Target, a DUF1488 domain-containing protein from Paraburkholderia: MLINFPSGPAFWTTNRTIAFAAFVDGVEVICELSLEAIEEHFGASRSRRDSMIAAFDRHRSRIEAVAQRVIPQRLAAGRCPLFSRDFY

Starting binder, a nanobody of 120 residues: QVQLQESGGGLVQAGGSLRLSCAASGSIFIVYHTGWYRQAPGKQRELLASIFRIGVTSYADSVKDRFTISRDNAKNTVYLQINSLKPEDTAVYYCNSWVRLGPSDWREYWGQGTQVTVSS

The site combined a target loop running from S7 to N15 with nearby strand residues, including A19, E28, V29, I30 and R79. Numbering is sequential along each chain and follows no antibody scheme. Every structure and outcome here was computed, and none was measured.

In the starting model, the binder's Y32 and H33 in CDR1, F52 in CDR2, and W98 and W106 in CDR3 gathered around target F11. The rest of the CDR2 contacts stretched from target E28, I30 and R79 to T14, where framework residues L47 and A60 also lay.

Step 1 made S58R and Y59R in CDR2, and the variant was predicted to perform far worse than the starting design. Binder S58 had hydrogen bonded to target T14, including its backbone, and Y59 had reached T14 through its own backbone. The variant gave no reliable pose. Adjacent arginines may have brought too much bulk and positive charge to this close polar contact. Both edits were dropped.

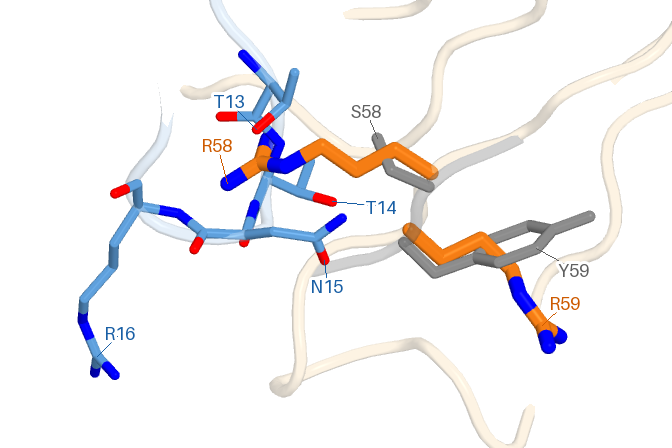
S58R and Y59R are laid onto the earlier pose near target T13 to R16, with old side chains gray, new ones orange and target residues blue. Here and below, any dashes link polar atoms that lie close in one sampled model; the text counts only contacts that most of the models share.

Step 2 added H33M in CDR1 and F52E in CDR2, which made predicted binding much weaker and was not pursued. Both original residues had rested on target F11, and F52 had also covered A19 and I30. The complex could no longer be modelled with confidence. A glutamate would be costly to bury on such a hydrophobic patch, although the pair did not separate the two effects.

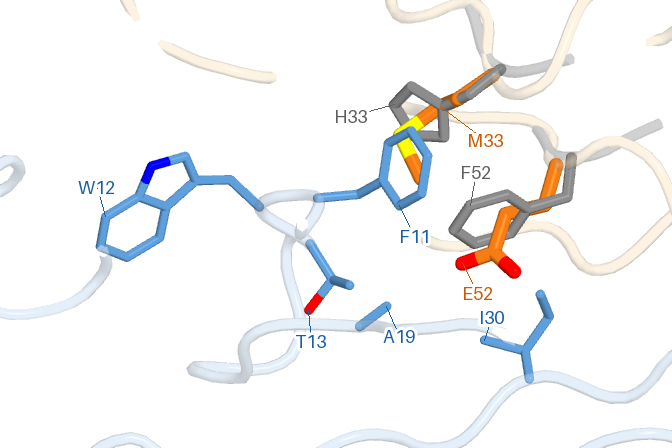
H33M and F52E are laid onto the earlier pose beside target F11, W12, A19 and I30.

Step 3 swapped in T57P in CDR2 and W106L in CDR3, leaving what was expected to be a far weaker binder. The backbone of T57 had hydrogen bonded to target R79, while W106 had lain across target G8, P9 and F11. No dependable pose emerged. Proline restricts the backbone and leucine offers less surface than tryptophan, so either could have been responsible. The starting design remained the best so far.

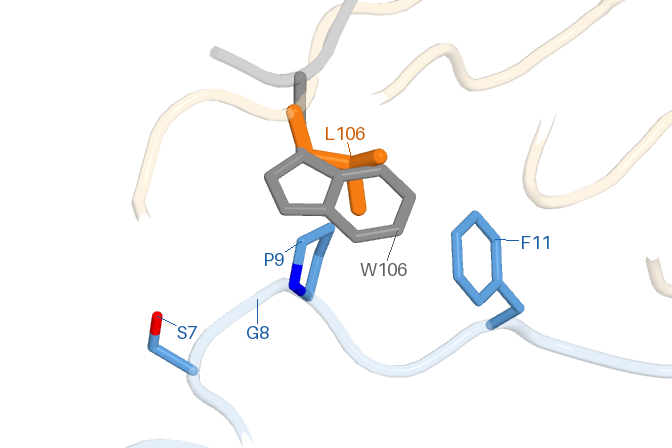
W106L is shown with target S7, G8, P9 and F11.

In step 4, S58D and Y59K in CDR2 were expected to raise affinity greatly. Binder D58 kept the serine's hydrogen bonds to target T14 and added packing against T13 and T14. K59 held the same backbone bond as the tyrosine. A short carboxylate is well suited to accepting hydrogen bonds from a loop, but the gain belonged to the pair, which was carried forward as the best design so far.

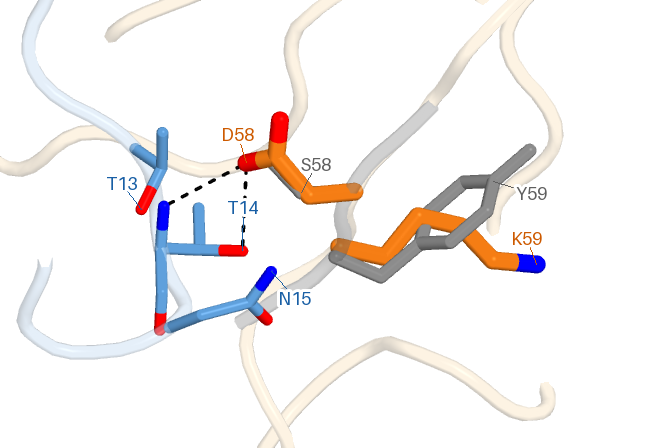
S58D and Y59K are shown with target T13, T14 and N15.

Step 5 tried H33M alone, and this variant performed far worse in the prediction than the best design so far. The histidine had packed against target F11, whereas the methionine variant could not be placed reliably. A flexible, nonpolar chain was apparently a poor substitute here, and H33 stayed.

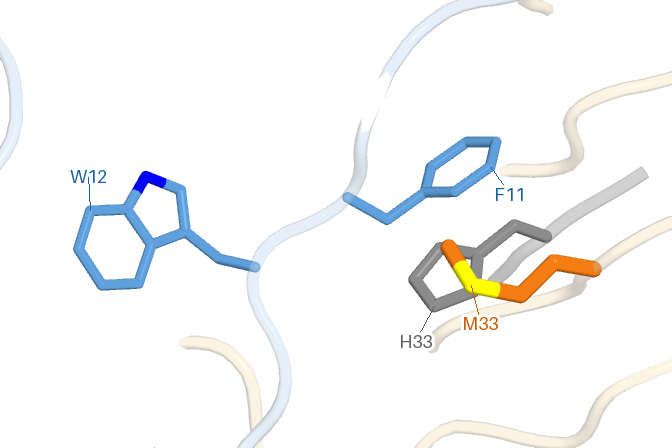
H33M is shown beside target F11 and W12.

Adding Y32M in CDR1 and V56T in CDR2 in step 6 made modelled binding much weaker. Binder Y32 had packed on target F11 and E28 and hydrogen bonded to E28, but M32 only grazed F11. T56 kept the valine's contact with target R79 and lost the one with I30. Both positions thus gave up packing, and neither edit was kept.

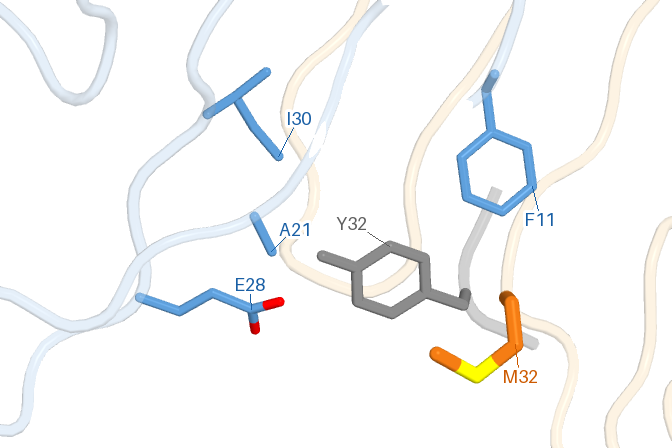
Y32M is shown among target F11, A21, E28 and I30.

Step 7 swapped in Y32N alone, which left a much weaker predicted binder with no trustworthy pose. Asparagine can form hydrogen bonds, but it was probably too short and polar to replace the tyrosine's packing on target F11 or to reach E28. The edit was discarded.

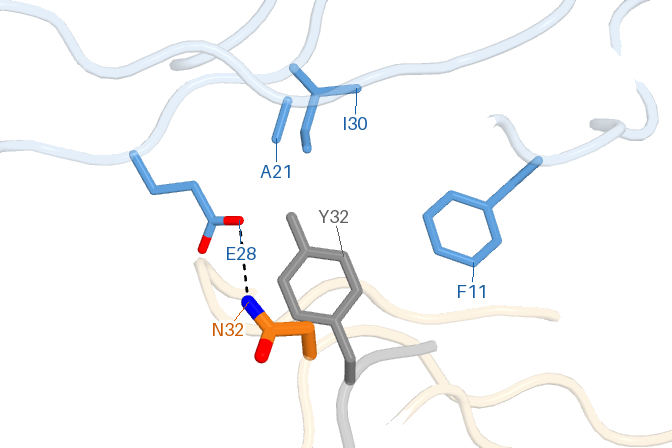
Y32N is shown with target F11, A21, E28 and I30.

In step 8, D58T in CDR2 and W98F in CDR3 were expected to lower affinity sharply, and they were set aside. The binder shifted on the target. T58 lay against target F11, W12 and T13 without the aspartate's bonds to T14, and the smaller ring at 98 moved from target P9 and F11 to G8 and P9. Binder L47 and A60 also lost T14. New contacts from binder R100 to target F23 and from W106 to target P6 evidently did not compensate.

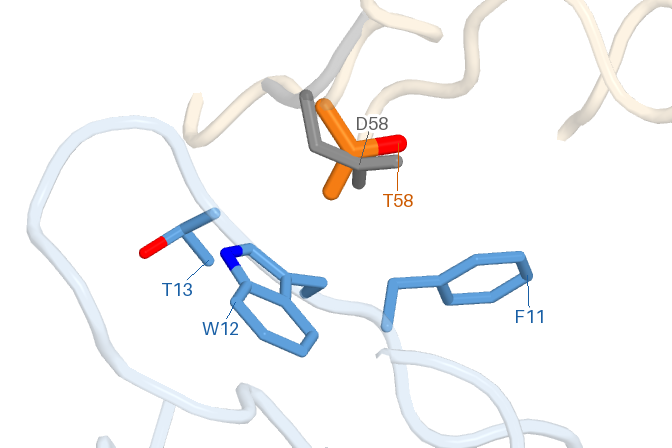
D58T is shown near target F11, W12 and T13, with the old binder laid onto the new pose.

Step 9 made T57S in CDR2, and the variant was predicted to perform better than the best design so far. The threonine's backbone had hydrogen bonded to target R79, yet the serine, smaller by a methyl group, made no lasting contact with the target. The contacts did not explain the improvement. T57S joined S58D and Y59K in the best design so far.

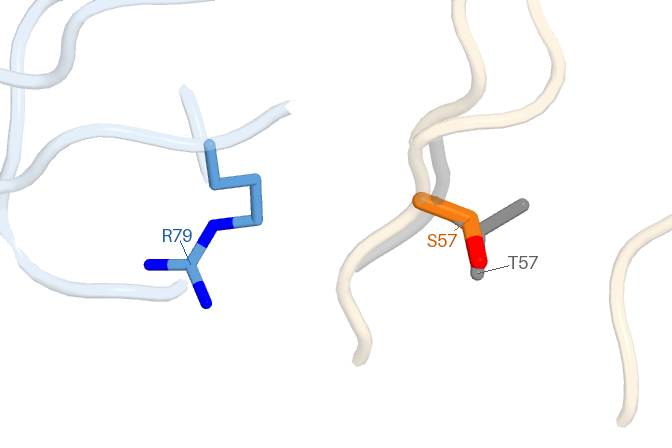
T57S is shown near target R79.

Adding Y32F in step 10 made computed binding much weaker. The ring still packed on target F11 and E28 and now touched A21, but without the hydroxyl it could not hydrogen bond to E28. Binder D58 and W106 gained bonds to the backbone of target N15 and S7, respectively, while L47 lost target W12 and T13, and V56 lost I30. Covering the E28 carboxylate without supplying a polar partner may have been costly. Y32 was retained.

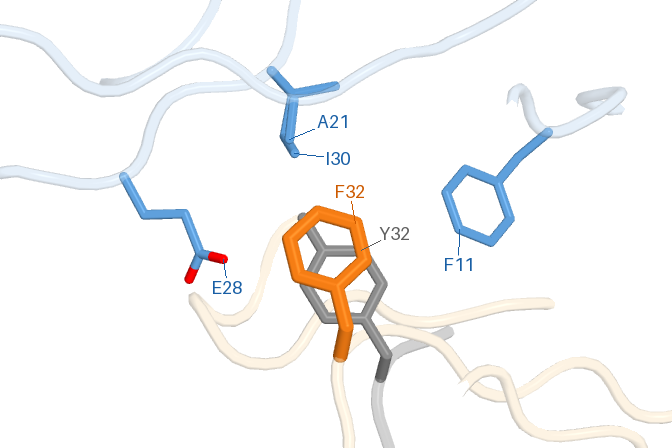
Y32F is shown among target F11, A21, E28 and I30.

Step 11 swapped in H33L and K59Y, giving a weaker predicted binder, though the drop was not severe. L33 still packed on target F11, and Y59 kept the backbone bond to target T14. The visible change was at binder D58, which lost its hold on T13 and T14 and formed a salt bridge with target R79, close to the like charge of target E32. That exchange may have been unfavorable, but it could not be traced to either edit. Both were dropped.

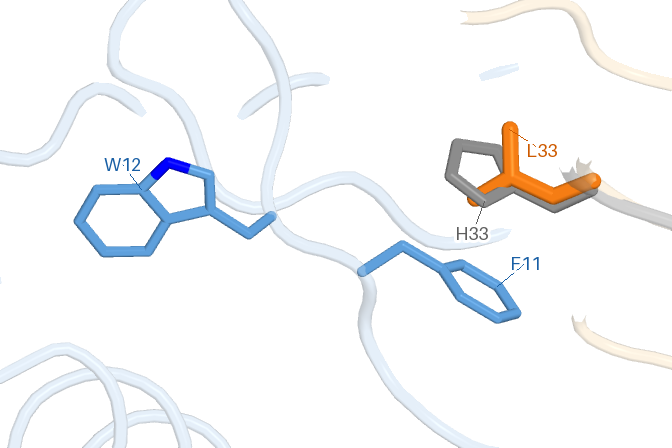
H33L is shown beside target F11 and W12.

In step 12, Y32N and D58N were expected to lower affinity greatly, and they were not kept. The original residues had held target F11 and E28 on one side and T13 and T14 on the other, and the variant had no convincing pose. Since Y32N had already fared badly alone, this said little about removing the charge at 58.

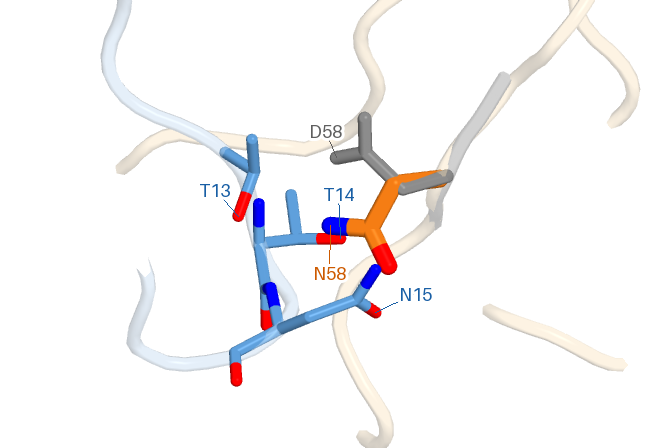
D58N is laid onto the earlier pose near target T13, T14 and N15.

Step 13 combined Y32V with I54L in CDR2, and the variant performed far worse in the model than the best design so far. Binder Y32 had met target F11 and E28, and I54 had packed on E28 and I30. The new binder could not be positioned with confidence. Valine's short reach or leucine's different branching may have spoiled the fit, and both were discarded.

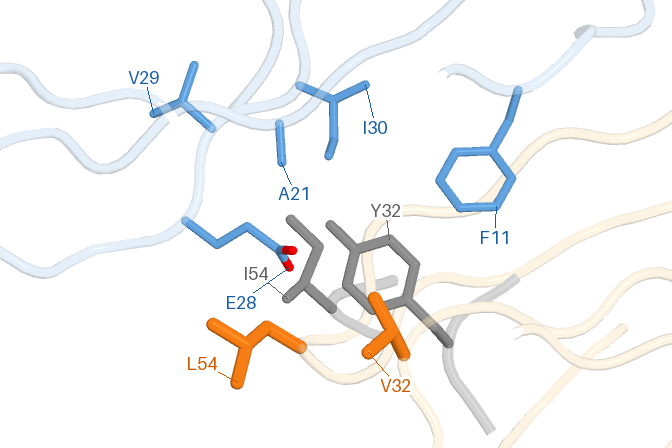
Y32V and I54L are shown with target F11, A21, E28, V29 and I30.

Adding F52P and D58N in step 14 made predicted binding much weaker and left the pose uncertain. Proline removed the ring that had spanned target F11, A19 and I30, and it could also have distorted CDR2. Asparagine altered the group that had bonded to target T14. The effects could not be separated, and the best design so far stood.

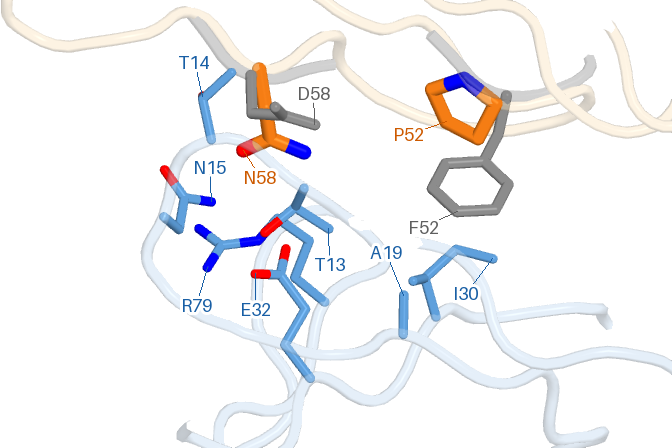
F52P and D58N are laid onto the earlier pose near target T13 to N15, A19, I30 and R79.

Step 15 swapped in F52N and D58E, leaving a binder expected to be far weaker, again without a reliable pose. A small amide was an unlikely match for the hydrophobic target surface under F52, and glutamate lengthened the side chain facing target T13 and T14. Neither edit was carried forward.

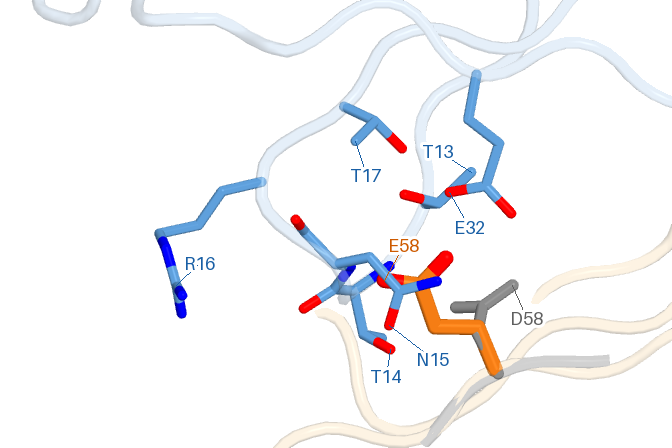
D58E is laid onto the earlier pose near target T13 to T17 and E32.

In step 16, D58I alone was expected to lower affinity steeply. Isoleucine packed on target T13, T14 and N15, but its side chain could not reproduce the aspartate's hydrogen bonds to T14. The pose shifted, with binder L47 leaving target W12 and W106 leaving F11. This suggested that the polar bonds at 58 helped seat the whole binder, and D58 stayed.

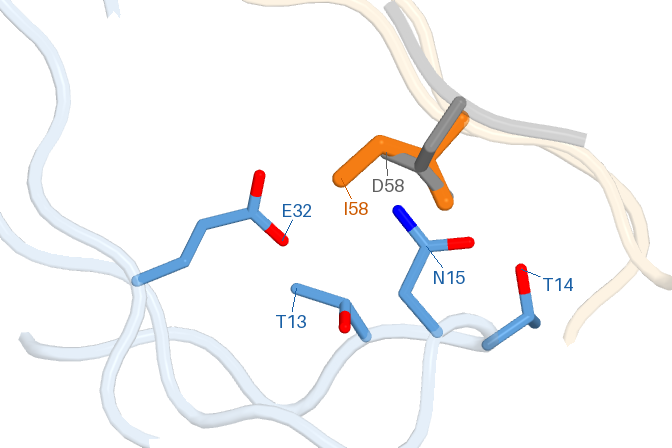
D58I is shown with target T13, T14, N15 and E32.

Step 17 made I54R and D58E, and the variant was predicted to perform far worse than the best design so far. E58 preserved the aspartate's packing and hydrogen bonds. R54 touched target E28 without forming a salt bridge and lost the isoleucine's contact with I30. Binder F52 also lost target A19, and W106 lost F11. Poorer hydrophobic packing was a plausible cause, to which either edit could have contributed. Both were dropped.

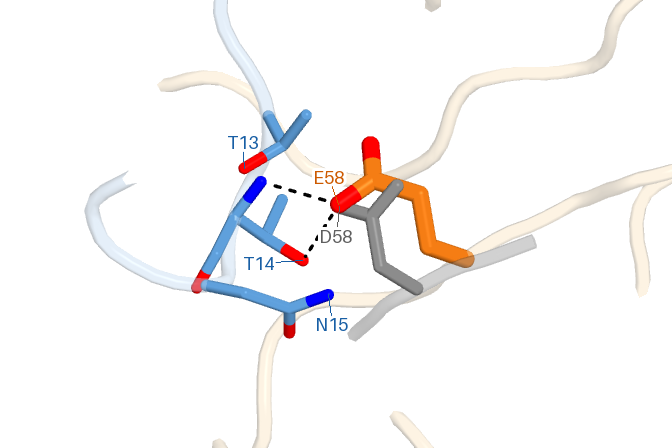
D58E is shown beside target T13, T14 and N15.

Adding Y32L and H33Q in step 18 made predicted binding tighter. L32 gave up the tyrosine's contacts with target E28 and packed on P9 and F11. Q33 kept the histidine's contact with F11 and added a hydrogen bond to the backbone of target W12. Meanwhile, binder R53 formed a salt bridge with E28, F52 gained target T13 and I54 gained V29, although V56 lost I30 and W106 lost F11. The tyrosine was therefore replaceable, perhaps because E28 found another polar partner and the loop gained a bond. The pair was carried forward together in the new best design so far.

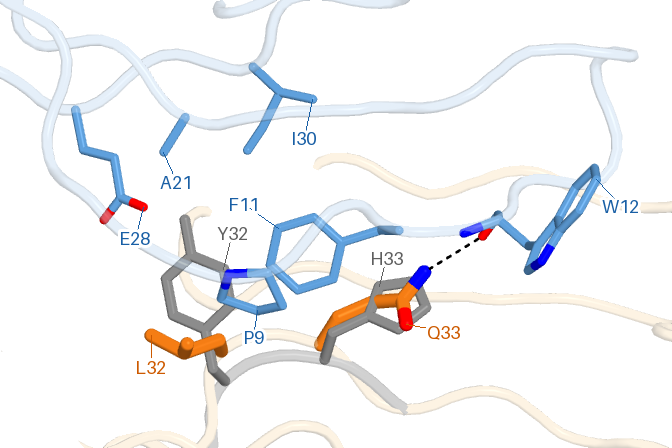
Y32L and H33Q are shown with target P9, F11, W12, A21, E28 and I30.

Step 19 swapped in W106S, which left a much weaker predicted binder that could not be reliably placed. The tryptophan had covered target S7, G8 and P9. A broad, flat ring suits a stretch with so much exposed backbone, and serine presumably offered too little surface. W106 was retained.

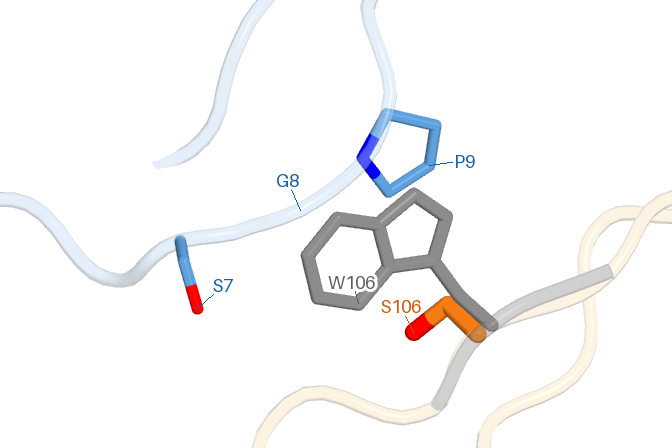
W106S is laid onto the earlier pose beside target S7, G8 and P9.

The best design overall carried Y32L, H33Q, T57S, S58D and Y59K. It had a confidently modelled interface and was predicted to bind far better than the starting design.

Final sequence: QVQLQESGGGLVQAGGSLRLSCAASGSIFIVLQTGWYRQAPGKQRELLASIFRIGVSDKADSVKDRFTISRDNAKNTVYLQINSLKPEDTAVYYCNSWVRLGPSDWREYWGQGTQVTVSS

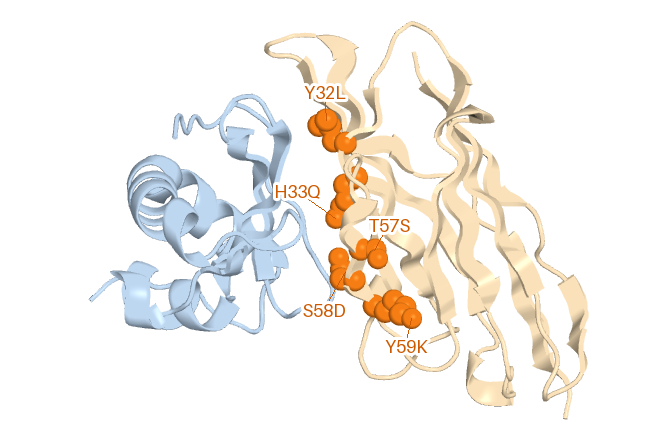
The whole final complex is shown with the target pale blue, the binder pale orange and the side chains that differ from the start as orange spheres.

The predictions favored a binder that covered the target's hydrophobic surface and answered the polar groups around it. Aromatic residues at 52, 98 and 106 covered target F11, A19, I30 and the S7 to P9 stretch, with I54 on the neighboring strand, although only W106 among these was tested alone. At target T14, the preferred arrangement was a short hydrogen bond acceptor, D58, accompanied by K59 and supported by framework L47 and A60. Serine was favored over threonine at 57 for reasons the contacts did not reveal.

In CDR1, the models favored L32 together with Q33, which packed on target F11 and bonded to the W12 backbone while binder R53 paired with target E28. They argued against removing the tyrosine's bond to E28 with nothing in its place, and against methionine at 33, isoleucine at 58 and serine at 106. Polar residues or proline at 52 also appeared only in much poorer predicted binders, though always alongside another edit.